The target was a MerR family transcriptional regulator from Cytophagia, or possibly one domain of it.

Target sequence: MKDDSHKLYYNINEAAARYGFDASKLRYWESVFPMLKPEKRGGDRIYTLADLEILDEIVYLVEHKKHKLSAARQIMESDRSQRSKIKRAIQQLEVVKRYLQDVKELLK

Starting antibody Fv, with VH and VL each numbered sequentially: VH: EVQLQQSGPELVKPGASVKISCKASGYTFTESDMNWVKQSPEKSLEWIGEMDPKNGETTYNQNFKAKATLTVDQSSSTAYMQLKSLTSEDSAVYYCARRPNRFGGKYKFAMDVWGTGTTVTVSS VL: DIQMTQSPASLSASVGATVTITCRTSENVGRFLAWYQQRQGKSPQLLVYATSNLADGVPSRFSGSGSGTQYSLKINSLQSEDVARYYCQHSFRGPLTFGGGTQLEIK

Predicted starting complex, target first:
Amino acid sequence: MKDDSHKLYYNINEAAARYGFDASKLRYWESVFPMLKPEKRGGDRIYTLADLEILDEIVYLVEHKKHKLSAARQIMESDRSQRSKIKRAIQQLEVVKRYLQDVKELLK
Amino acid sequence: EVQLQQSGPELVKPGASVKISCKASGYTFTESDMNWVKQSPEKSLEWIGEMDPKNGETTYNQNFKAKATLTVDQSSSTAYMQLKSLTSEDSAVYYCARRPNRFGGKYKFAMDVWGTGTTVTVSS
Amino acid sequence: DIQMTQSPASLSASVGATVTITCRTSENVGRFLAWYQQRQGKSPQLLVYATSNLADGVPSRFSGSGSGTQYSLKINSLQSEDVARYYCQHSFRGPLTFGGGTQLEIK
Repeated sequence: MKDDSHKLYYNINEAAARYGFDASKLRYWESVFPMLKPEKRGGDRIYTLADLEILDEIVYLVEHKKHKLSAARQIMESDRSQRSKIKRAIQQLEVVKRYLQDVKELLK
Repeated sequence: EVQLQQSGPELVKPGASVKISCKASGYTFTESDMNWVKQSPEKSLEWIGEMDPKNGETTYNQNFKAKATLTVDQSSSTAYMQLKSLTSEDSAVYYCARRPNRFGGKYKFAMDVWGTGTTVTVSS
Repeated sequence: DIQMTQSPASLSASVGATVTITCRTSENVGRFLAWYQQRQGKSPQLLVYATSNLADGVPSRFSGSGSGTQYSLKINSLQSEDVARYYCQHSFRGPLTFGGGTQLEIK
């Protein structure tokens, strides 16, 4: 049995095929969803696992929740801004935690 | 730890209604869709419907639209399913199961936590 | 509605064997395919999500694969504790549907 869980990169046709889409639909979604930006190398689009996660969220919003594309984009943009703020806060707390741990070791 | 604790077994007469509860703990209740699933005595699984507790949007399996009503109480992190006009064919184990959405855990494509199950027995 | 055809309905194999359960879907469900294990008297538990990813705590002898309309759950080195009923399920769009289940027994 082949196990695709180890595949790291997908070309646009492979990515589209995983949802039953044509590559043209993914090119269109790249123009609609700013966060969907696969890397271009030598004229080829390379989708990472992170890009597939973004595609999965778009499919959930559009196919399962029936949002129009513009609404789905707005939802995703709002969520990414919120997540970025939380990530920065966590990073700041980790810096403080490491500093306190270093002070604790010096006092021994 | 994420838990979905369901109300206990129900023994009821035909024509009655029951309301099954599913109390969620260990996660942000509004960041996952709550699903309900029927398991027949023959062990088949049927999806009954899904409730988005954030905005109250509910999607029903057409086969259950006349049978089931899904509701939530956000303040107690509790989902409910009411089954009405019960017949012997409604005798089953009913599960709640969360399905993480875009904010939920890493298992976004699956019902990653299932409730304890509620056995409903409709006596003839 | 997306129909899920799971086979076989029942399966008996020896400890140490390799078994495969298949799930055919009536249309492409993409990565939105999961597998559940239900031991007798227990609630279902997630084994595999997004077609091929193991849930935390699931032994590596389990693996999921597939795409399009053909999906498989494979159990290598079958253990006695793997006696259970197994279900595939899609979450691509409503209504969500399950396969008919596969009862696995040890010979």

All structures and outcomes below were predicted by computation, and none was tested experimentally.

## Trial 1: VL S52N

VL S52N, in CDR-L2, scored level with the starting design, which remained the incumbent. Ser52 only grazed target Asp3 and Ser5, and asparagine did the same. One small polar side chain probably served as well as another at this edge of the interface.

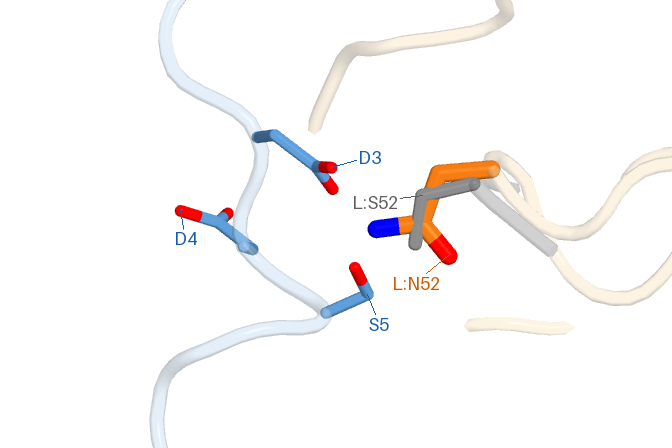
VL S52N near target Asp3, Asp4 and Ser5, with the old side chain in gray, the new one in orange and the target's residues in blue. Here and below, any dashes link polar atoms that lie close in one sampled model; a bond that most other predictions lack is treated as absent in the text.

## Trial 2: VL R93Y

The predicted effect of VL R93Y, in CDR-L3, was negative, and the edit was dropped. Arg93 had lain in light contact with target Glu63, His64 and Lys66. The tyrosine variant could not be placed reliably on the target. Losing a flexible, positive side chain near Glu63 may have mattered, but the contacts did not establish a cause.

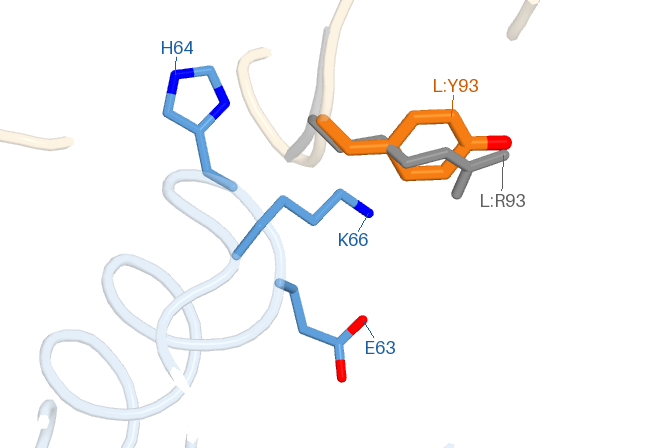
VL R93Y beside target Glu63, His64 and Lys66.

## Trial 3: VH R99K and VL R31I

Together, VH R99K in CDR-H3 and VL R31I in CDR-L1 came out far ahead in the prediction and gave a new incumbent. VH Arg99 had packed against and hydrogen-bonded to target His64, whereas lysine hydrogen-bonded to both Tyr60 and His64. VL Arg31 had formed a salt bridge with target Asp56 and packed against it, Arg18 and Tyr19, but its charge lay close to that of Arg18. Isoleucine simply packed against Asp56.

The binder shifted, and VH Phe103 gained packing against target Tyr60 and Leu61 and a backbone hydrogen bond to Asp79. VH Asp33 lost its hydrogen bond to Tyr60, and VH Arg102 no longer lay near the like charge of target Arg83. Less repulsion and a better seated Phe103 could explain the gain, though neither edit could be credited alone.

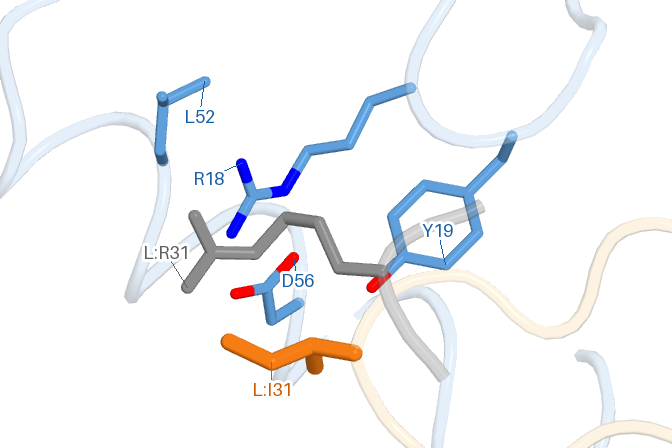
VL R31I with target Arg18, Tyr19, Leu52 and Asp56.

## Trial 4: VL V29I

VL V29I, in CDR-L1, scored above the incumbent and was carried forward. Both valine and isoleucine made only marginal contact with target Tyr19, so the contacts did not explain the gain. The extra carbon may have helped support the loop from within.

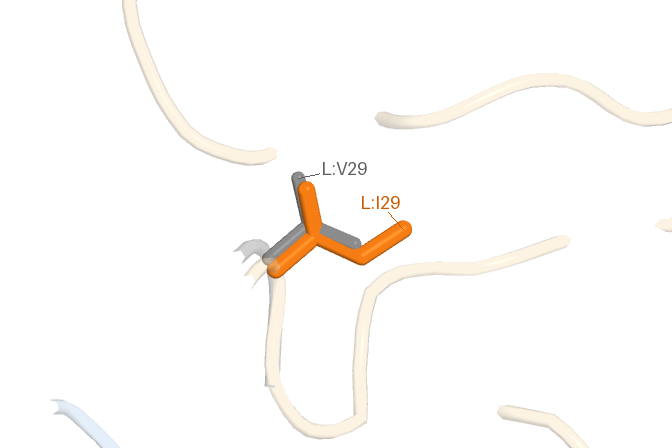
VL V29I, with no target residue close enough to be drawn.

## Trial 5: VH F109V and VL F92Y

The pairing of VH F109V in CDR-H3 with VL F92Y in CDR-L3 came out far behind in the prediction and was discarded. VH Phe109 had rested on target Asp56, Glu57 and Tyr60. VL Phe92 had packed against target Tyr19, Val59 and Glu63, with a hydrogen bond between its backbone and that of His64. The variant had no dependable pose. Valine may have covered too little of the helix, or the added hydroxyl may have fitted poorly, and the trial could not separate these possibilities.

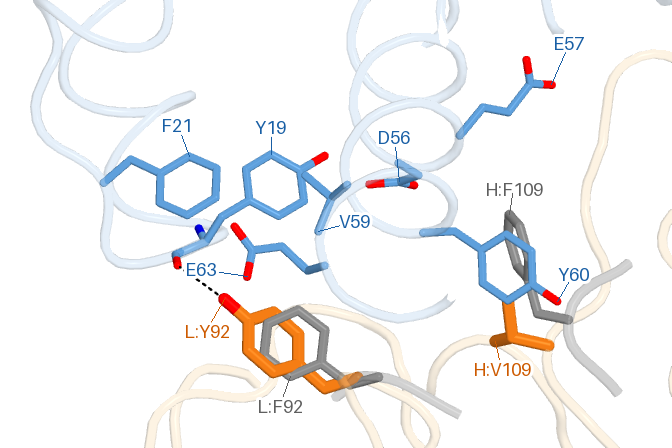
VL F92Y and VH F109V with target Tyr19, Phe21, Asp56, Glu57, Val59, Tyr60 and Glu63.

## Trial 6: VH N55D

For VH N55D, in CDR-H2, the predicted effect was neutral, and asparagine was retained. Neither side chain made lasting contact with the target, so the added negative charge apparently had little to act on.

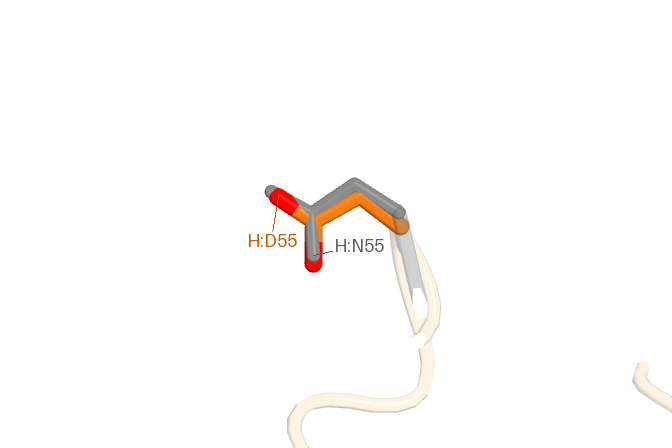
VH N55D, with no target residue near enough to appear.

## Trial 7: VH F103L and F109N

VH F103L and F109N, both in CDR-H3, together scored far below the incumbent and were not kept. Phe103 had packed against target Glu57, Tyr60, Leu61, Met76 and Asp79, and Phe109 against Asp56, Glu57 and Tyr60. With both rings gone, the binder's position became uncertain. The loop had probably lost too much nonpolar surface, although each edit's share was unknown.

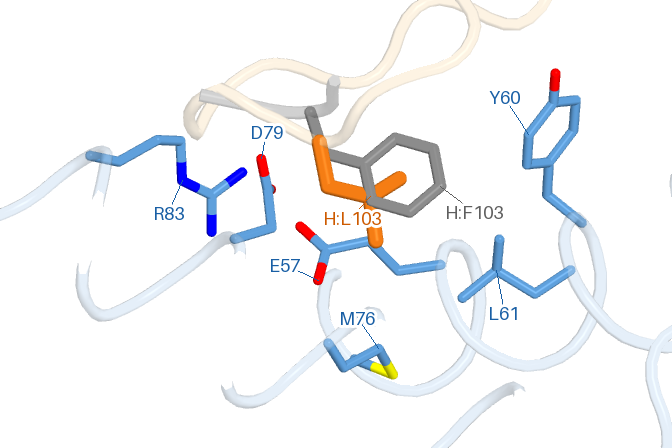
VH F103L with target Glu57, Tyr60, Leu61, Met76, Asp79 and Arg83.

## Trial 8: VH F103V

VH F103V had a strongly negative predicted effect and was rejected. Valine still reached target Glu57, Leu61 and Asp79, but it lost the packing against Tyr60 and Met76 and the backbone hydrogen bond to Asp79. VH Arg102 gained a salt bridge with Asp79, while VL Phe32 left target Asp56 and VL Arg93 lost a salt bridge with target Glu63. As a single edit, this pointed to Phe103 itself, whose broad ring probably filled a site too large for valine.

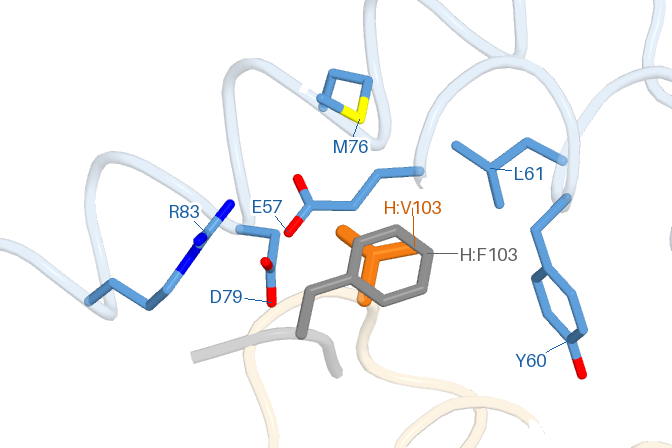
VH F103V with target Glu57, Tyr60, Leu61, Met76, Asp79 and Arg83.

## Trial 9: VH F103Y and VL I31T

Combining VH F103Y with VL I31T put the design far behind in the prediction, and the incumbent stood. VH Tyr103 hydrogen-bonded to and packed against target Asp79, but no longer rested on Glu57, Tyr60, Leu61 or Met76. VL Thr31 left target Asp56 for Arg18, making packing contact and a backbone-to-backbone hydrogen bond.

In the altered pose, VH Lys108 exchanged its salt bridge with target Glu57 for one with Asp56, and VH Asp33 replaced VH Lys99 in hydrogen bonding to target Tyr60. Both edits introduced a hydroxyl where a nonpolar side chain had packed, and either could have displaced the binder.

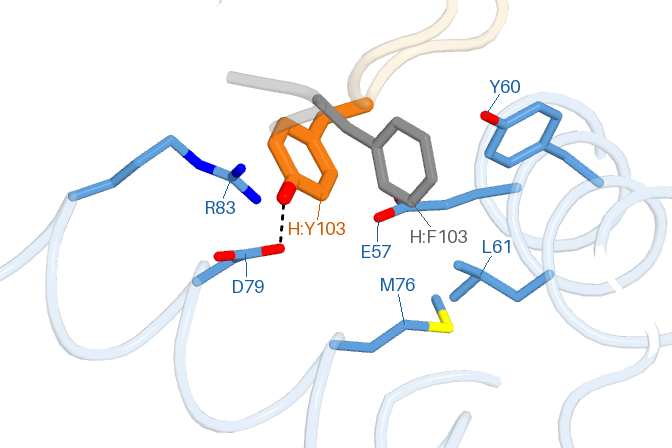
VH F103Y with target Glu57, Tyr60, Leu61, Met76, Asp79 and Arg83.

## Trial 10: VL F92I

VL F92I scored below the incumbent and was set aside. Isoleucine kept the packing against target Tyr19 and a backbone hydrogen bond to His64, but lost Val59 and Glu63. The binder moved, and target Tyr60 parted from VH Lys99 and Phe103 while gaining contacts with VH Asp33, Asn101 and Arg102. A branched aliphatic side chain seemed unable to span Tyr19 and the neighboring helix as the phenyl ring had.

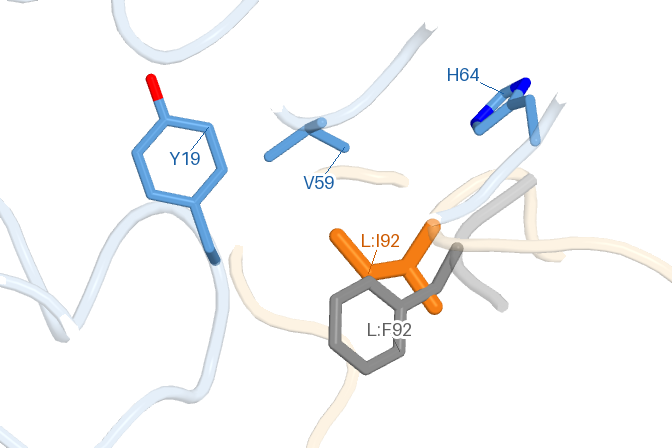
VL F92I with target Tyr19, Val59 and His64, with the old binder laid onto the new pose.

## Trial 11: VH E31D

VH E31D, in CDR-H1, came out even with the incumbent in the prediction and was not adopted. Glu31 had just brushed target Gln82, and the shorter aspartate made no persistent contact. That peripheral touch appeared to contribute little.

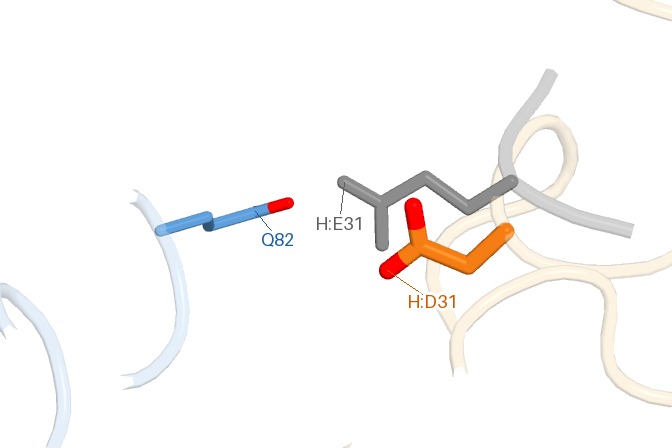
VH E31D near target Gln82.

## Trial 12: VL R93N

The predicted effect of VL R93N was large and negative, so arginine stayed. In the incumbent, Arg93 packed against target Glu63 and formed a salt bridge with it. Asparagine hydrogen-bonded to Glu63 and Lys66 instead. These neutral bonds apparently could not replace a long, positive side chain, a reading consistent with the earlier result for tyrosine.

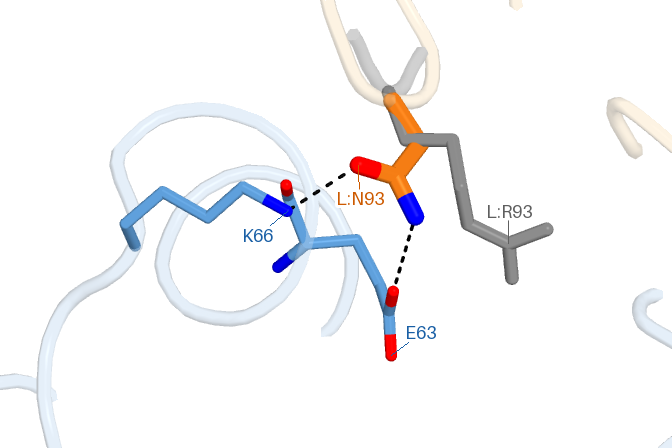
VL R93N with target Glu63 and Lys66.

## Trial 13: VH D33L and K99R

VH D33L in CDR-H1, together with the reversion VH K99R, scored far below the incumbent, and neither edit was kept. Leu33 packed against target Tyr60 but gave up the salt bridge that aspartate had made with Lys65. Arg99 hydrogen-bonded to target His64 without the bond that lysine had also made to Tyr60.

The pose changed, VH Glu50 also lost its salt bridge with Lys65, and VH Phe103 came away from Tyr60. VH Thr59 gained a hydrogen bond to Lys65. Leaving that lysine without an acidic partner was a plausible cost, but could not be separated from the return of arginine.

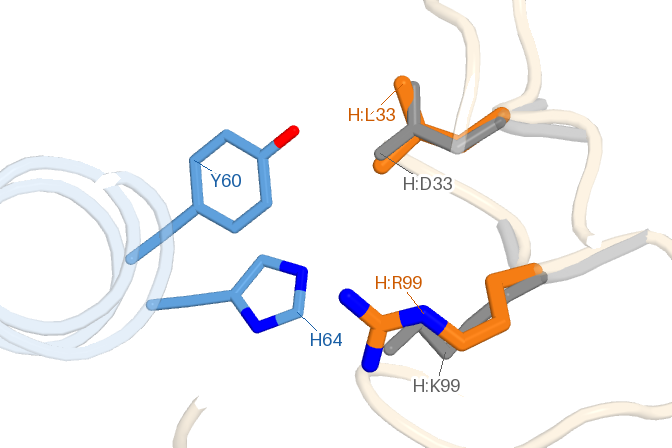
VH K99R and D33L with target Tyr60 and His64, with the old binder superimposed on the new pose.

## Trial 14: VL F32V

With VL F32V, in CDR-L1, the design fell far behind in the prediction, and the edit was discarded. Phe32 had packed against target Tyr19, Asp56, Val59 and Tyr60, whereas valine reached only Tyr19. The binder settled differently, with VH Lys99 losing its hydrogen bond to target Tyr60 and VH Phe103 losing contact with Leu61. The ring probably helped hold both chains in position against the target.

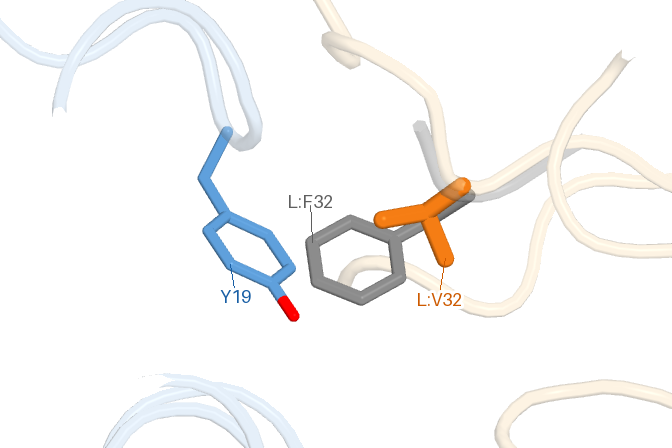
VL F32V beside target Tyr19, with the old binder overlaid on the new pose.

## Trial 15: VH K108T and VL I31N

VH K108T in CDR-H3 and VL I31N had a strongly negative predicted effect as a pair, leaving the incumbent in place. Threonine lost the salt bridge from VH Lys108 to target Glu57 and found no stable partner. VL Asn31 kept the packing against target Asp56, added a hydrogen bond to it and also packed against Arg18.

VL Asn28 moved its hydrogen bond from the backbone of target Arg18 to that of Ala17, and VL Arg93 lost its salt bridge with Glu63. The lost charge pairs may have outweighed the new contacts, though either edit could have been responsible.

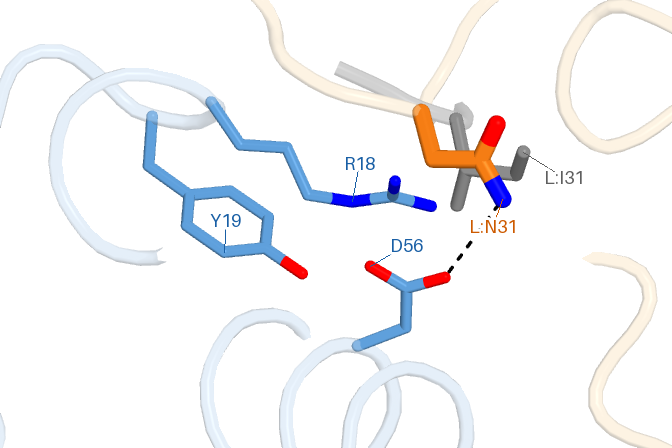
VL I31N with target Arg18, Tyr19 and Asp56.

## Trial 16: VL G30L

VL G30L, in CDR-L1, scored far below the incumbent and was dropped. Gly30 had sat at the margin of target Arg18 and Tyr19, and the leucine variant yielded no trustworthy pose. There may have been too little room for a bulky side chain, or the loop may have needed a backbone shape that favors glycine.

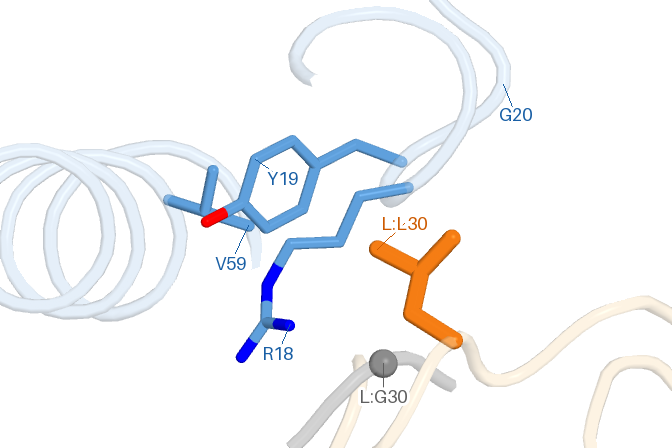
VL G30L with target Arg18, Tyr19, Gly20 and Val59.

## Trial 17: VL G30R

VL G30R came out far behind in the prediction, and glycine was retained. Unlike glycine, arginine packed against target Tyr19 and hydrogen-bonded to its backbone. However, VL Phe32 lost Tyr19, VL Phe92 lost its backbone hydrogen bond with target His64, and VH Phe109 lost target Glu57. As with leucine, a large side chain here probably disturbed the fit of the surrounding residues.

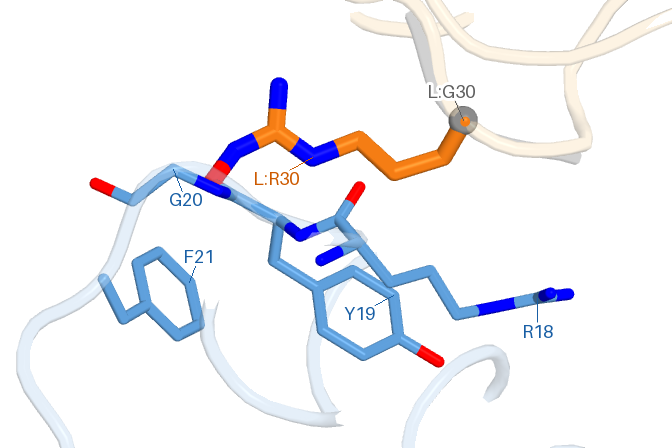
VL G30R with target Arg18, Tyr19, Gly20 and Phe21.

## Trial 18: VH K99L

The predicted effect of VH K99L was positive, and the variant became the incumbent. Leucine gave up the hydrogen bonds from lysine to target Tyr60 and His64 and packed against Tyr60 instead. His64 gained packing from VH Glu50 and a backbone hydrogen bond from VL Ser91. VH Asp52 took over from Glu50 in forming a salt bridge with target Lys65. A nonpolar side chain may have suited the Tyr60 ring better than lysine or arginine, avoiding a partly buried charge while other residues satisfied His64.

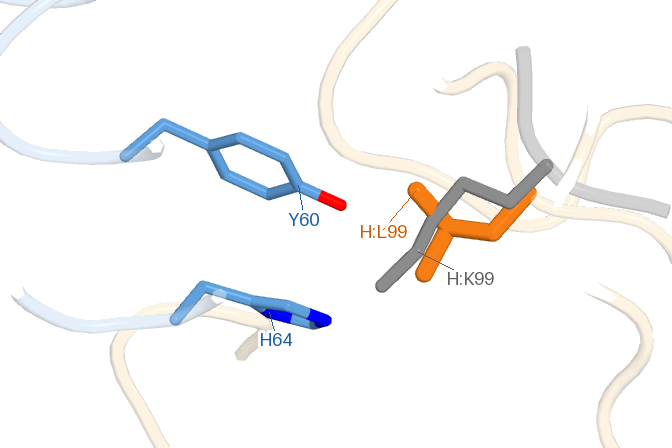
VH K99L with target Tyr60 and His64.

## The resulting design

The best design overall came from trial 18 and differed from the start by VH R99L, VL V29I and VL R31I. It scored far above the starting design, and its interface was predicted with confidence.

Final sequence: VH: EVQLQQSGPELVKPGASVKISCKASGYTFTESDMNWVKQSPEKSLEWIGEMDPKNGETTYNQNFKAKATLTVDQSSSTAYMQLKSLTSEDSAVYYCARLPNRFGGKYKFAMDVWGTGTTVTVSS VL: DIQMTQSPASLSASVGATVTITCRTSENIGIFLAWYQQRQGKSPQLLVYATSNLADGVPSRFSGSGSGTQYSLKINSLQSEDVARYYCQHSFRGPLTFGGGTQLEIK

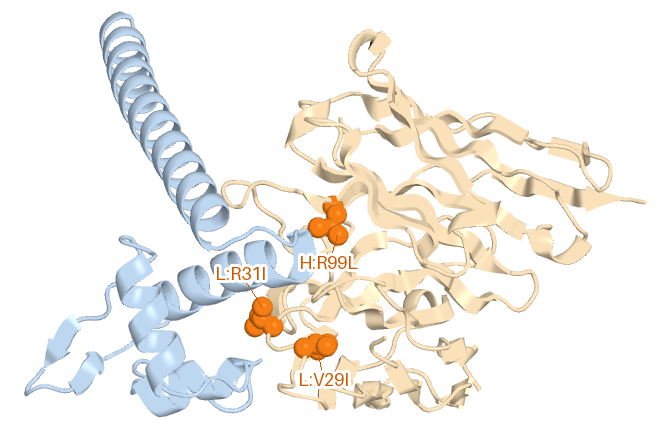
The whole final complex, with the target in pale blue, the binder in pale orange and the side chains that differ from the start as orange spheres.

## What the predictions favored

The predictions favored broad nonpolar packing on the target helix running from Asp56 to Lys65, and on nearby Tyr19 and Met76. Phenylalanine was preferred at VH 103, VL 32 and VL 92, where smaller aliphatic replacements each lost ground on their own. VH Phe109 lay on the same helix but was changed only alongside other edits. Leucine was favored at VH 99, against target Tyr60, and isoleucine at VL 29, for reasons the contacts did not reveal. Isoleucine at VL 31 also appeared suitable, although it was never tested in isolation.

Around this core, the favored design matched the target's charges. VL Arg93 paired with target Glu63, VH Lys108 with Glu57, and VH Asp33 and Asp52 with Lys65. Of these, only Arg93 was supported by single edits. Target His64 was held by VH Glu50, VL Leu96 and backbone hydrogen bonds from VL Ser91 and Phe92. The conservative edits at VL 52, VH 31 and VH 55 made little difference.

The predictions argued against shrinking the interface rings, placing a large side chain at VL Gly30 and removing the charge at VL 93. More tentatively, they disfavored a positive charge beside target Arg18 and added hydroxyls on VH Phe103 or VL Phe92. New hydrogen bonds generally did not compensate when they came at the cost of existing packing or salt bridges.